# Shaping a minibinder against a Microbacteriaceae N-acetyltransferase domain protein

Our target was an N-acetyltransferase domain-containing protein from Microbacteriaceae, possibly just one domain of it.

Target sequence: MTDQTGDSGQTGDSGPEPTGNTVDVRDNPGEQRFEAWFGGELAGIAFYQLQAGQLTFTHTEVQPGFEGHGIGGALANGALTAARASGAPVVPLCPFIADYIRKHPAFLDLVPGPVQKRLEL

Starting design: SLSYSDMLEIIYLIFLRRLRRRRGRPREFTDEDYDMLFDLVDKLKEFYEDYEEYEDDPEEFMERYEEYFEDEEIRRAFRRMWRRRRWRPL

This 90-residue minibinder sat on the target in three places. Its first helix lay across the strands bearing target Gln49, Thr56, Thr58 and His59. Its second helix met target Leu93, Val115 and Arg118. Its tail ran alongside target Thr60 to Pro64, with binder Trp87 spread over that stretch and the neighbouring strand.

Every structure and binding outcome here was computed, and none was measured. Substitutions always refer to the binder, and each mutant was built on the running best and compared with it.

## The first helix and the tail

We began with p.Ser5Asp + p.Trp87Phe + p.Leu90Ala, and the model indicated impaired binding. Binder Asp5 kept the hydrogen bond to target His59, but Phe87 and Ala90 made no lasting contact, and the tail's backbone bonds to target Thr60 and Val62 vanished. The smaller side chains probably let the tail come loose. We kept the starting design.

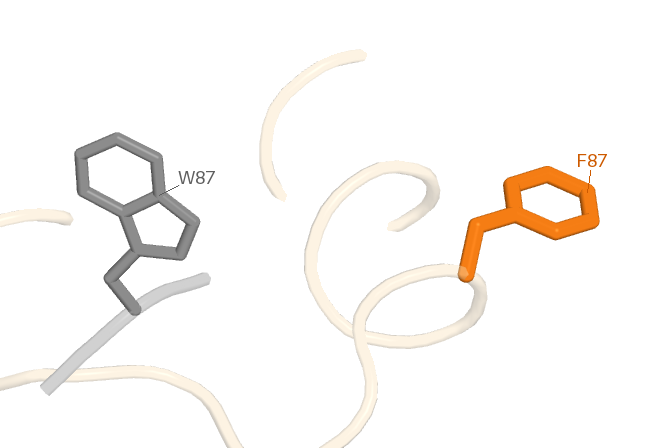
The p.Trp87Phe site, with the old binder laid onto the new pose, the old side chain gray and the new one orange; target residues, blue in close-ups, are too distant to appear. Only one of the repeated predictions is pictured each time, with dashes for its possible hydrogen bonds; some don't hold up in repeat predictions, and the text doesn't count them.

The predicted consequence of p.Tyr4Phe + p.Glu9Tyr was preserved binding. Binder position 4 lost target Pro95, while Tyr9 touched target Thr58 as well as His59. Loss and gain may have cancelled, and neither substitution was kept.

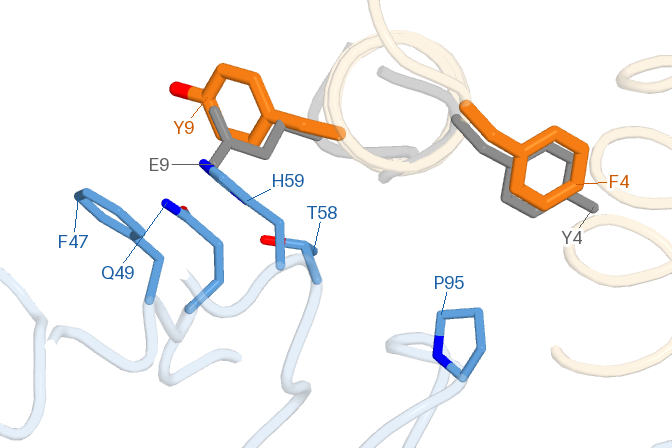
The substitutions p.Tyr4Phe + p.Glu9Tyr with target Phe47, Thr58, His59 and Pro95.

For p.Asp6Gln + p.Glu9Met, the predicted outcome was a gain of affinity. Binder Gln6 settled against target His59, which the aspartate had only grazed, and Met9 added target Phe47 to the His59 contact. Uncharged, flexible side chains plausibly suited these rings better than acids did. This pair became the running best.

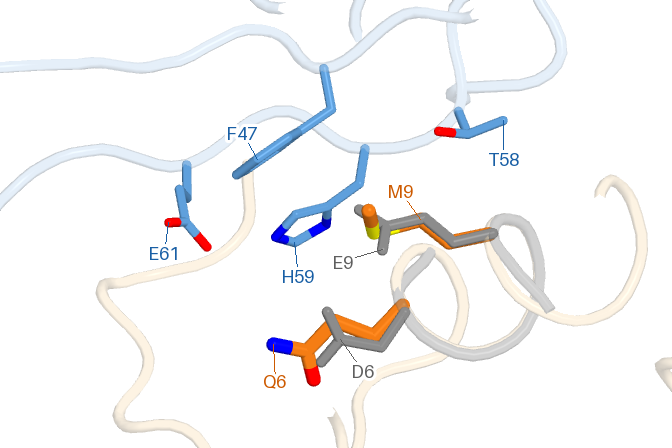
The substitutions p.Asp6Gln + p.Glu9Met with target Phe47, Thr58, His59 and Glu61.

According to the prediction, p.Met9Phe + p.Asp35Arg + p.Leu90Ile bound far worse than the running best. Binder Phe9 traded target Phe47 for Thr58, while Ile90 kept the leucine's contacts. Arg35 gave up the salt bridge to target Arg118 and set like charges near each other, a likely contributor. We discarded the mutant.

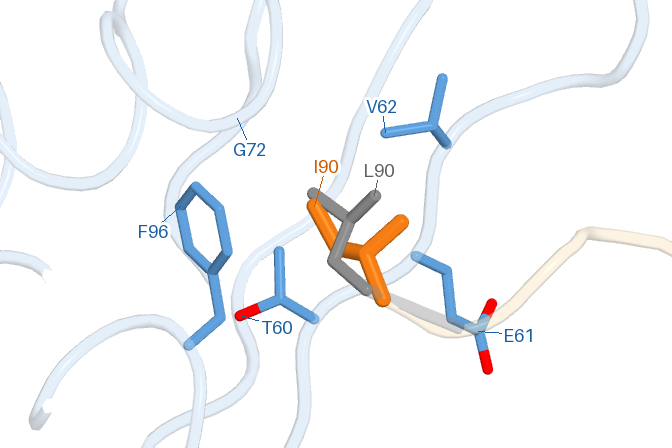
The substitution p.Leu90Ile with target Thr60, Val62 and Phe96.

The computed call for p.Tyr12Phe + p.Glu28Arg + p.Met81Leu was that binding went up. Binder Phe12 still lay on target Gln49, Thr56 and Thr58, but without the hydrogen bond to Thr56 or the contact with Leu93. Binder Arg28 only brushed target Ala52, and Leu81 made no steady contact. The contacts did not explain the gain, but all three substitutions were carried forward.

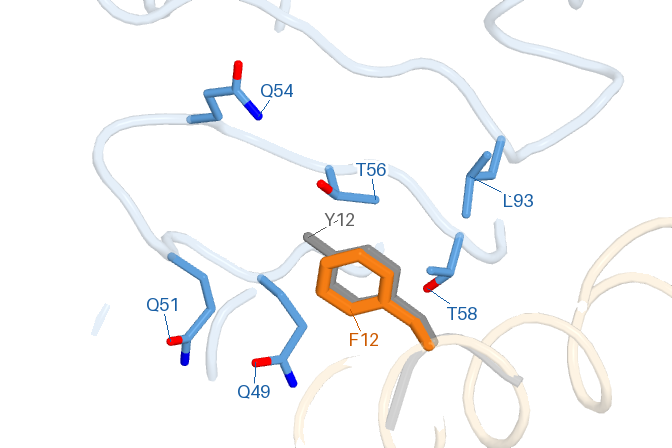
The substitution p.Tyr12Phe with target Gln49, Thr56, Thr58 and Leu93.

For p.Leu8His + p.Arg84Asn, predicted affinity held steady. Binder His8 retained target Leu93 and added Thr58 and Pro95, while Asn84 gave up a salt bridge to target Glu61. That bridge seemed dispensable, at least in this combination. The running best stayed.

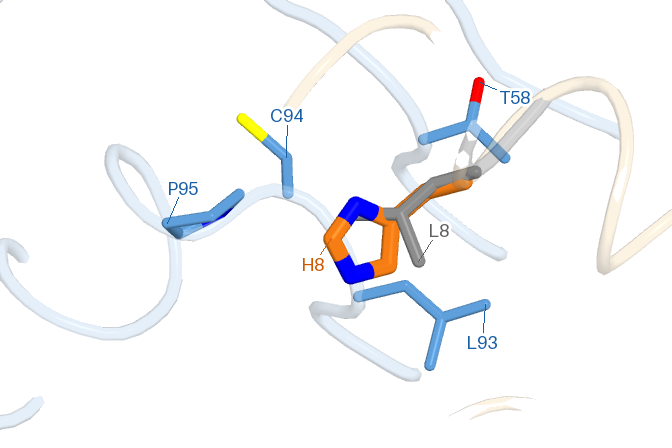
The substitution p.Leu8His with target Thr58, Leu93 and Pro95.

## The second helix and the contacts on either side

The model gave p.Phe29Lys + p.Phe38His + p.Arg84Lys severely impaired binding. It could not place this mutant reliably, so the new contacts were unknown. Binder Phe29 had covered target Gln51, Ala52 and Gln54, and Phe38 had nestled among target Leu93, Val115, Arg118 and Leu119. Polar replacements presumably suited that packing poorly, and we dropped them.

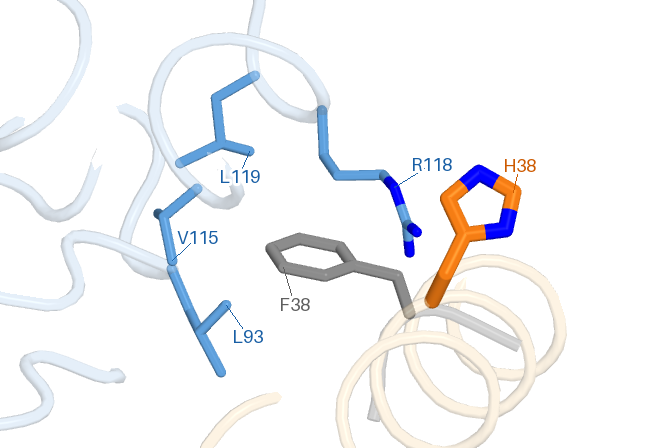
The substitution p.Phe38His, with the mutant laid onto the earlier design's pose, beside target Leu93, Val115, Arg118 and Leu119.

The expected consequence of p.Gln6Asn + p.Phe12Leu + p.Phe29Met + p.Phe38Leu was greatly weakened binding. Binder Asn6 let go of target His59, Leu12 retained only target Thr56, Met29 lost target Gln51, and Leu38 lost target Leu93 and Leu119. Hydrophobicity alone apparently could not replace the rings' breadth, though no single substitution could be blamed. None was kept.

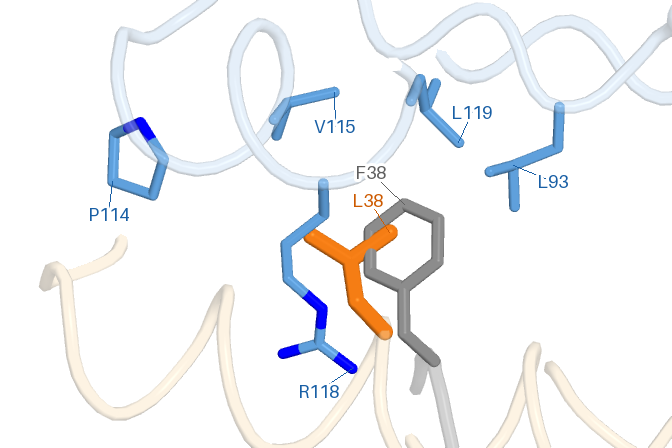
The substitution p.Phe38Leu with target Leu93, Val115, Arg118 and Leu119.

For p.Asp35Glu + p.Phe38Lys + p.Arg88Met, the predicted outcome was a large loss of affinity. No trustworthy binding pose emerged, so any explanation was tentative. Binder Lys38 would have brought positive charge to the greasy patch beside target Arg118, and Met88 could not have made the arginine's salt bridge to target Glu67. We set this mutant aside.

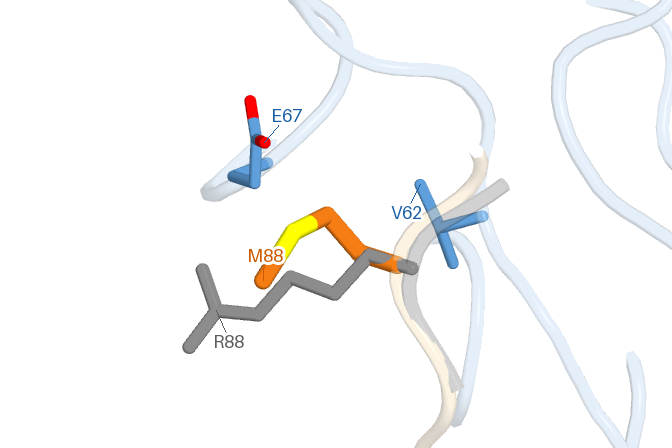
The substitution p.Arg88Met with target Val62 and Glu67.

According to the prediction, p.Leu8Gln + p.Phe12Trp + p.Asp35Glu bound worse than the running best, which stayed. Binder Glu35 preserved the bridge to target Arg118, and Trp12 even added target Gln51. Gln8, however, only skimmed target Leu93, so looser packing there may have outweighed the bigger ring's reach.

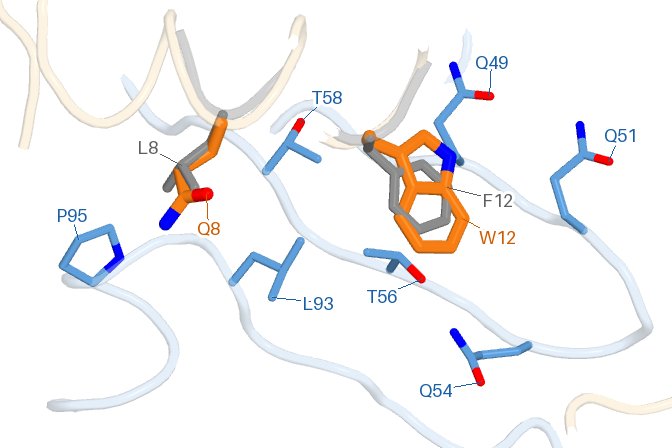
The substitutions p.Leu8Gln + p.Phe12Trp with target Gln49, Gln51, Thr56, Thr58 and Leu93.

The computed call for p.Pro26Ser + p.Tyr34Phe + p.Arg84Tyr + p.Trp87Phe was that binding went sharply down. Binder Ser26 lost a faint touch on target Ala52, Phe34 lost target Gln54, and Tyr84 could not form a salt bridge to target Glu61. Of the tryptophan's broad footprint, Phe87 retained only Glu61, again suggesting that this site needed the larger ring. We rejected the set.

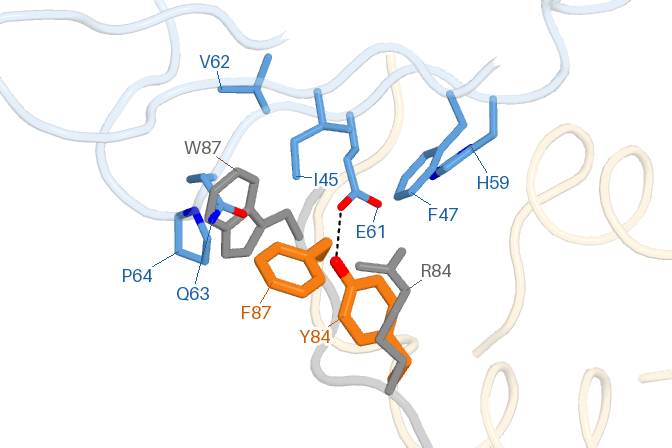
The substitutions p.Arg84Tyr + p.Trp87Phe with target Ile45, Glu61, Val62, Gln63 and Pro64.

For p.Leu16Met + p.Leu37His, predicted affinity declined. The partners were unchanged: binder Met16 touched target Gln51, and binder His37 touched target Leu93. A polar ring may simply have been a poorer neighbour for that leucine. Neither substitution was retained.

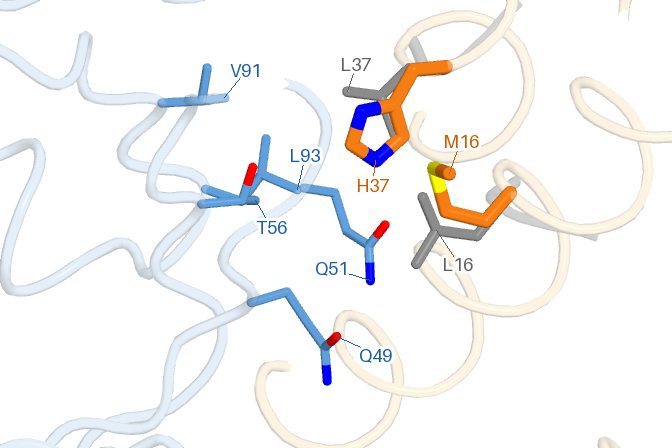
The substitutions p.Leu16Met + p.Leu37His with target Gln51, Val91 and Leu93.

## Along both helices and the connecting loop

The model indicated impaired binding for p.Ser5Thr + p.Met9Phe + p.Arg27Gln. Binder Thr5 kept the hydrogen bond to target His59, and Gln27 remained peripheral. Phe9 swapped target Phe47, Thr58 and His59 for Gln49, perhaps because its rigid ring could not follow the methionine's path. The running best stayed.

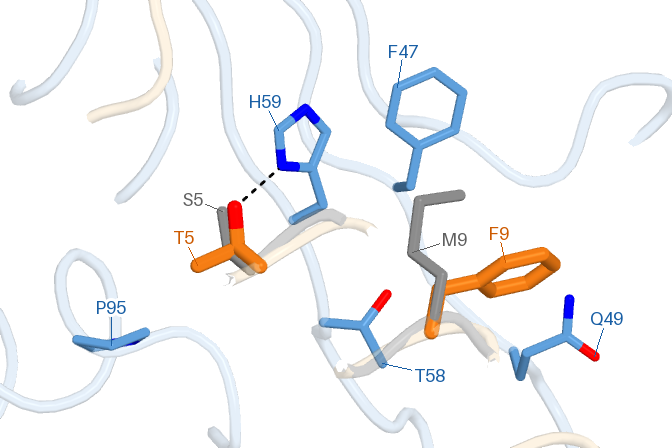
The substitutions p.Ser5Thr + p.Met9Phe with target Phe47, Gln49, Thr58, His59 and Pro95.

The predicted consequence of p.Leu16Val + p.Arg27Lys + p.Arg28Tyr + p.Tyr34Leu was preserved binding. Binder Val16 still met target Gln51, and Lys27 and Tyr28 stayed at the fringe. Leu34 lost target Gln54 and Pro112 but held Pro114 and Val115 and gained Arg118. The tyrosine's hydrogen bond to Gln54 therefore seemed optional here. We carried nothing forward.

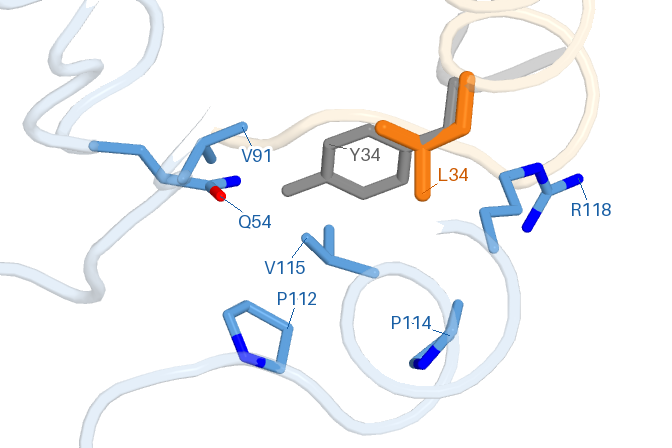
The substitution p.Tyr34Leu with target Gln54, Pro112, Pro114, Val115 and Arg118.

For p.Lys43Glu + p.Phe47Met + p.Glu52Leu + p.Trp82Tyr, the predicted outcome was a gain of affinity. None of these binder positions, in the second and fourth helices, touched the target steadily before or after. An effect on the binder's own fold was possible, but the contacts offered no explanation. This mutant became the running best.

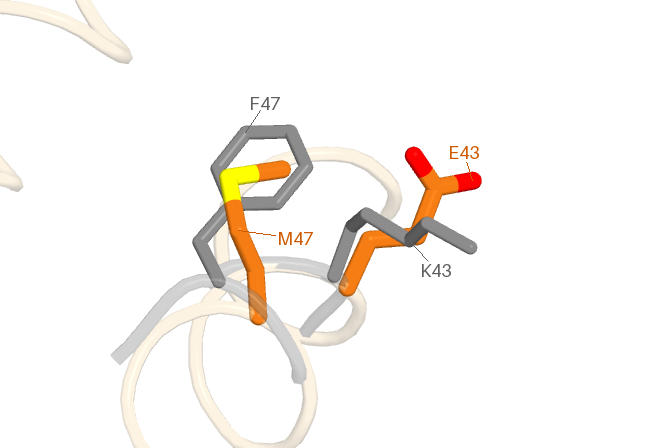
The substitutions p.Lys43Glu + p.Phe47Met, with no target residue near enough to draw.

According to the prediction, p.Leu8Val + p.Met9His + p.Arg88Leu bound worse than the running best. Binder Val8 kept target Leu93, while His9 gained a hydrogen bond to target Thr58 but left Phe47 and His59. Binder Leu88 held the backbone bond to target Val62 and lost the salt bridge to Glu67. Either loss could have mattered, and we discarded the mutant.

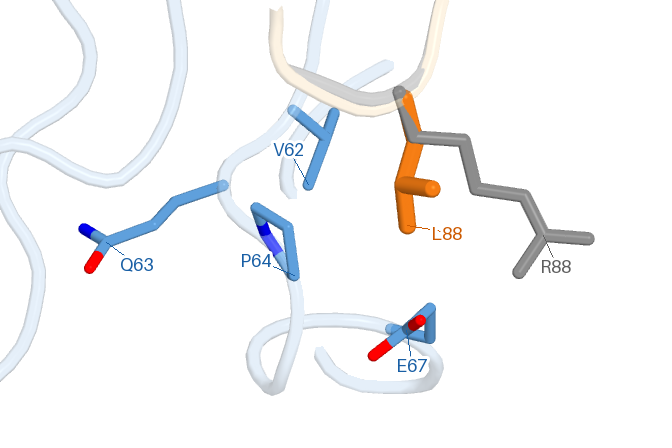
The substitution p.Arg88Leu with target Val62, Pro64 and Glu67.

The computed call for p.Ser5Gln + p.Asp42Trp was that binding went down. Binder Gln5 still touched target His59 but no longer hydrogen-bonded to it, and Trp42 abandoned the aspartate's salt bridge to target Arg118. Larger side chains had displaced well-matched polar ones, which plausibly explained the drop. Neither was kept.

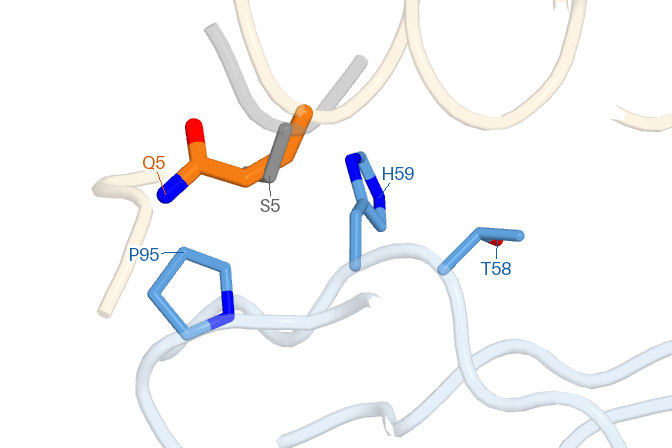
The substitution p.Ser5Gln with target Thr58, His59 and Pro95.

For p.Met9Gln + p.Leu13Phe + p.Arg27Glu, predicted affinity held steady. Binder Gln9 kept target Thr58 and His59 without reaching Phe47, suggesting that this last contact was not essential. Binder Phe13 lost a marginal touch on target Gln49, and Glu27 stayed peripheral. The running best was unchanged.

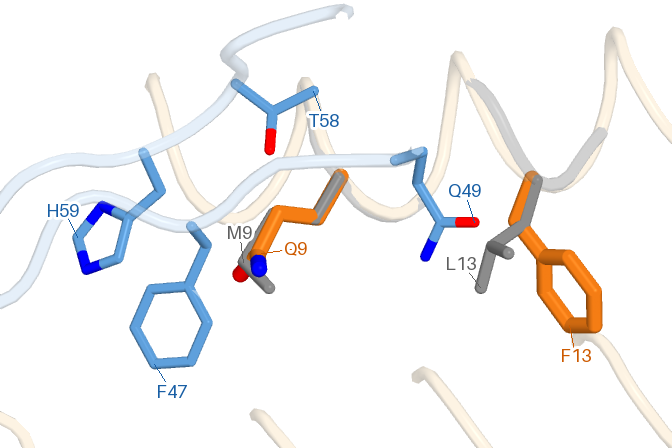
The substitutions p.Met9Gln + p.Leu13Phe with target Phe47, Gln49, Thr58 and His59.

The model indicated impaired binding for p.Leu8Glu + p.Arg27Glu + p.Arg28Ala + p.Leu37Val. Binder positions 27 and 28 still only grazed the target, and Glu8 and Val37 both still met target Leu93. A charge and a shorter side chain may have covered that leucine less well. We did not adopt them.

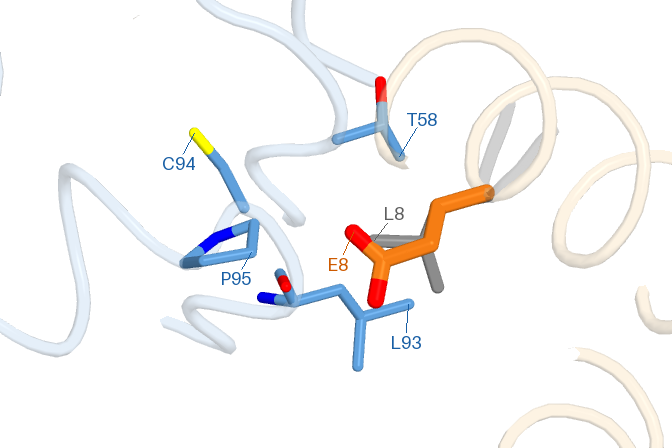
The substitution p.Leu8Glu with target Thr58, Leu93 and Pro95.

## The whole interface

The overall best design carried p.Asp6Gln + p.Glu9Met + p.Tyr12Phe + p.Glu28Arg + p.Lys43Glu + p.Phe47Met + p.Glu52Leu + p.Met81Leu + p.Trp82Tyr. It was predicted to bind far better than the start, with a confidently modelled interface.

Final design: SLSYSQMLMIIFLIFLRRLRRRRGRPRRFTDEDYDMLFDLVDELKEMYEDYLEYEDDPEEFMERYEEYFEDEEIRRAFRRLYRRRRWRPL

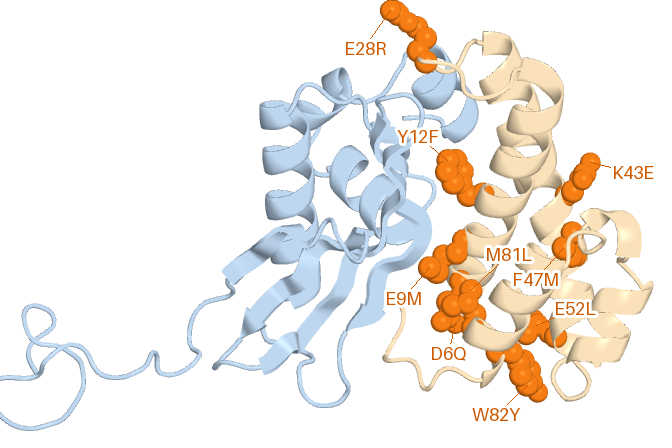
The final complex, with the target pale blue, the binder pale orange and side chains that differ from the start as orange spheres.

So what did this target want? Because substitutions always came in groups, each preference was an inference. On the binder's first helix, the predictions favored small Ser5 hydrogen-bonding to target His59, flexible uncharged side chains such as Gln6 and Met9 beside it, and Phe12 across the target's strands.

Around target Leu93, they favored binder Leu8, Leu37 and especially Phe38, although histidine was tolerated at position 8. Binder Phe29 and Tyr34 flanked this patch, with leucine also tolerated at 34, and Asp35, Asp39 and Asp42 paired with target Arg118. In the tail, they favored the broad ring of binder Trp87, Arg88 opposite target Glu67, and Leu90 against target Val62 and Phe96.

The predictions argued against shrinking the aromatic side chains at binder positions 12, 29, 38 and 87, putting phenylalanine at 9, bringing charge against target Leu93, or facing target Arg118 with another positive residue.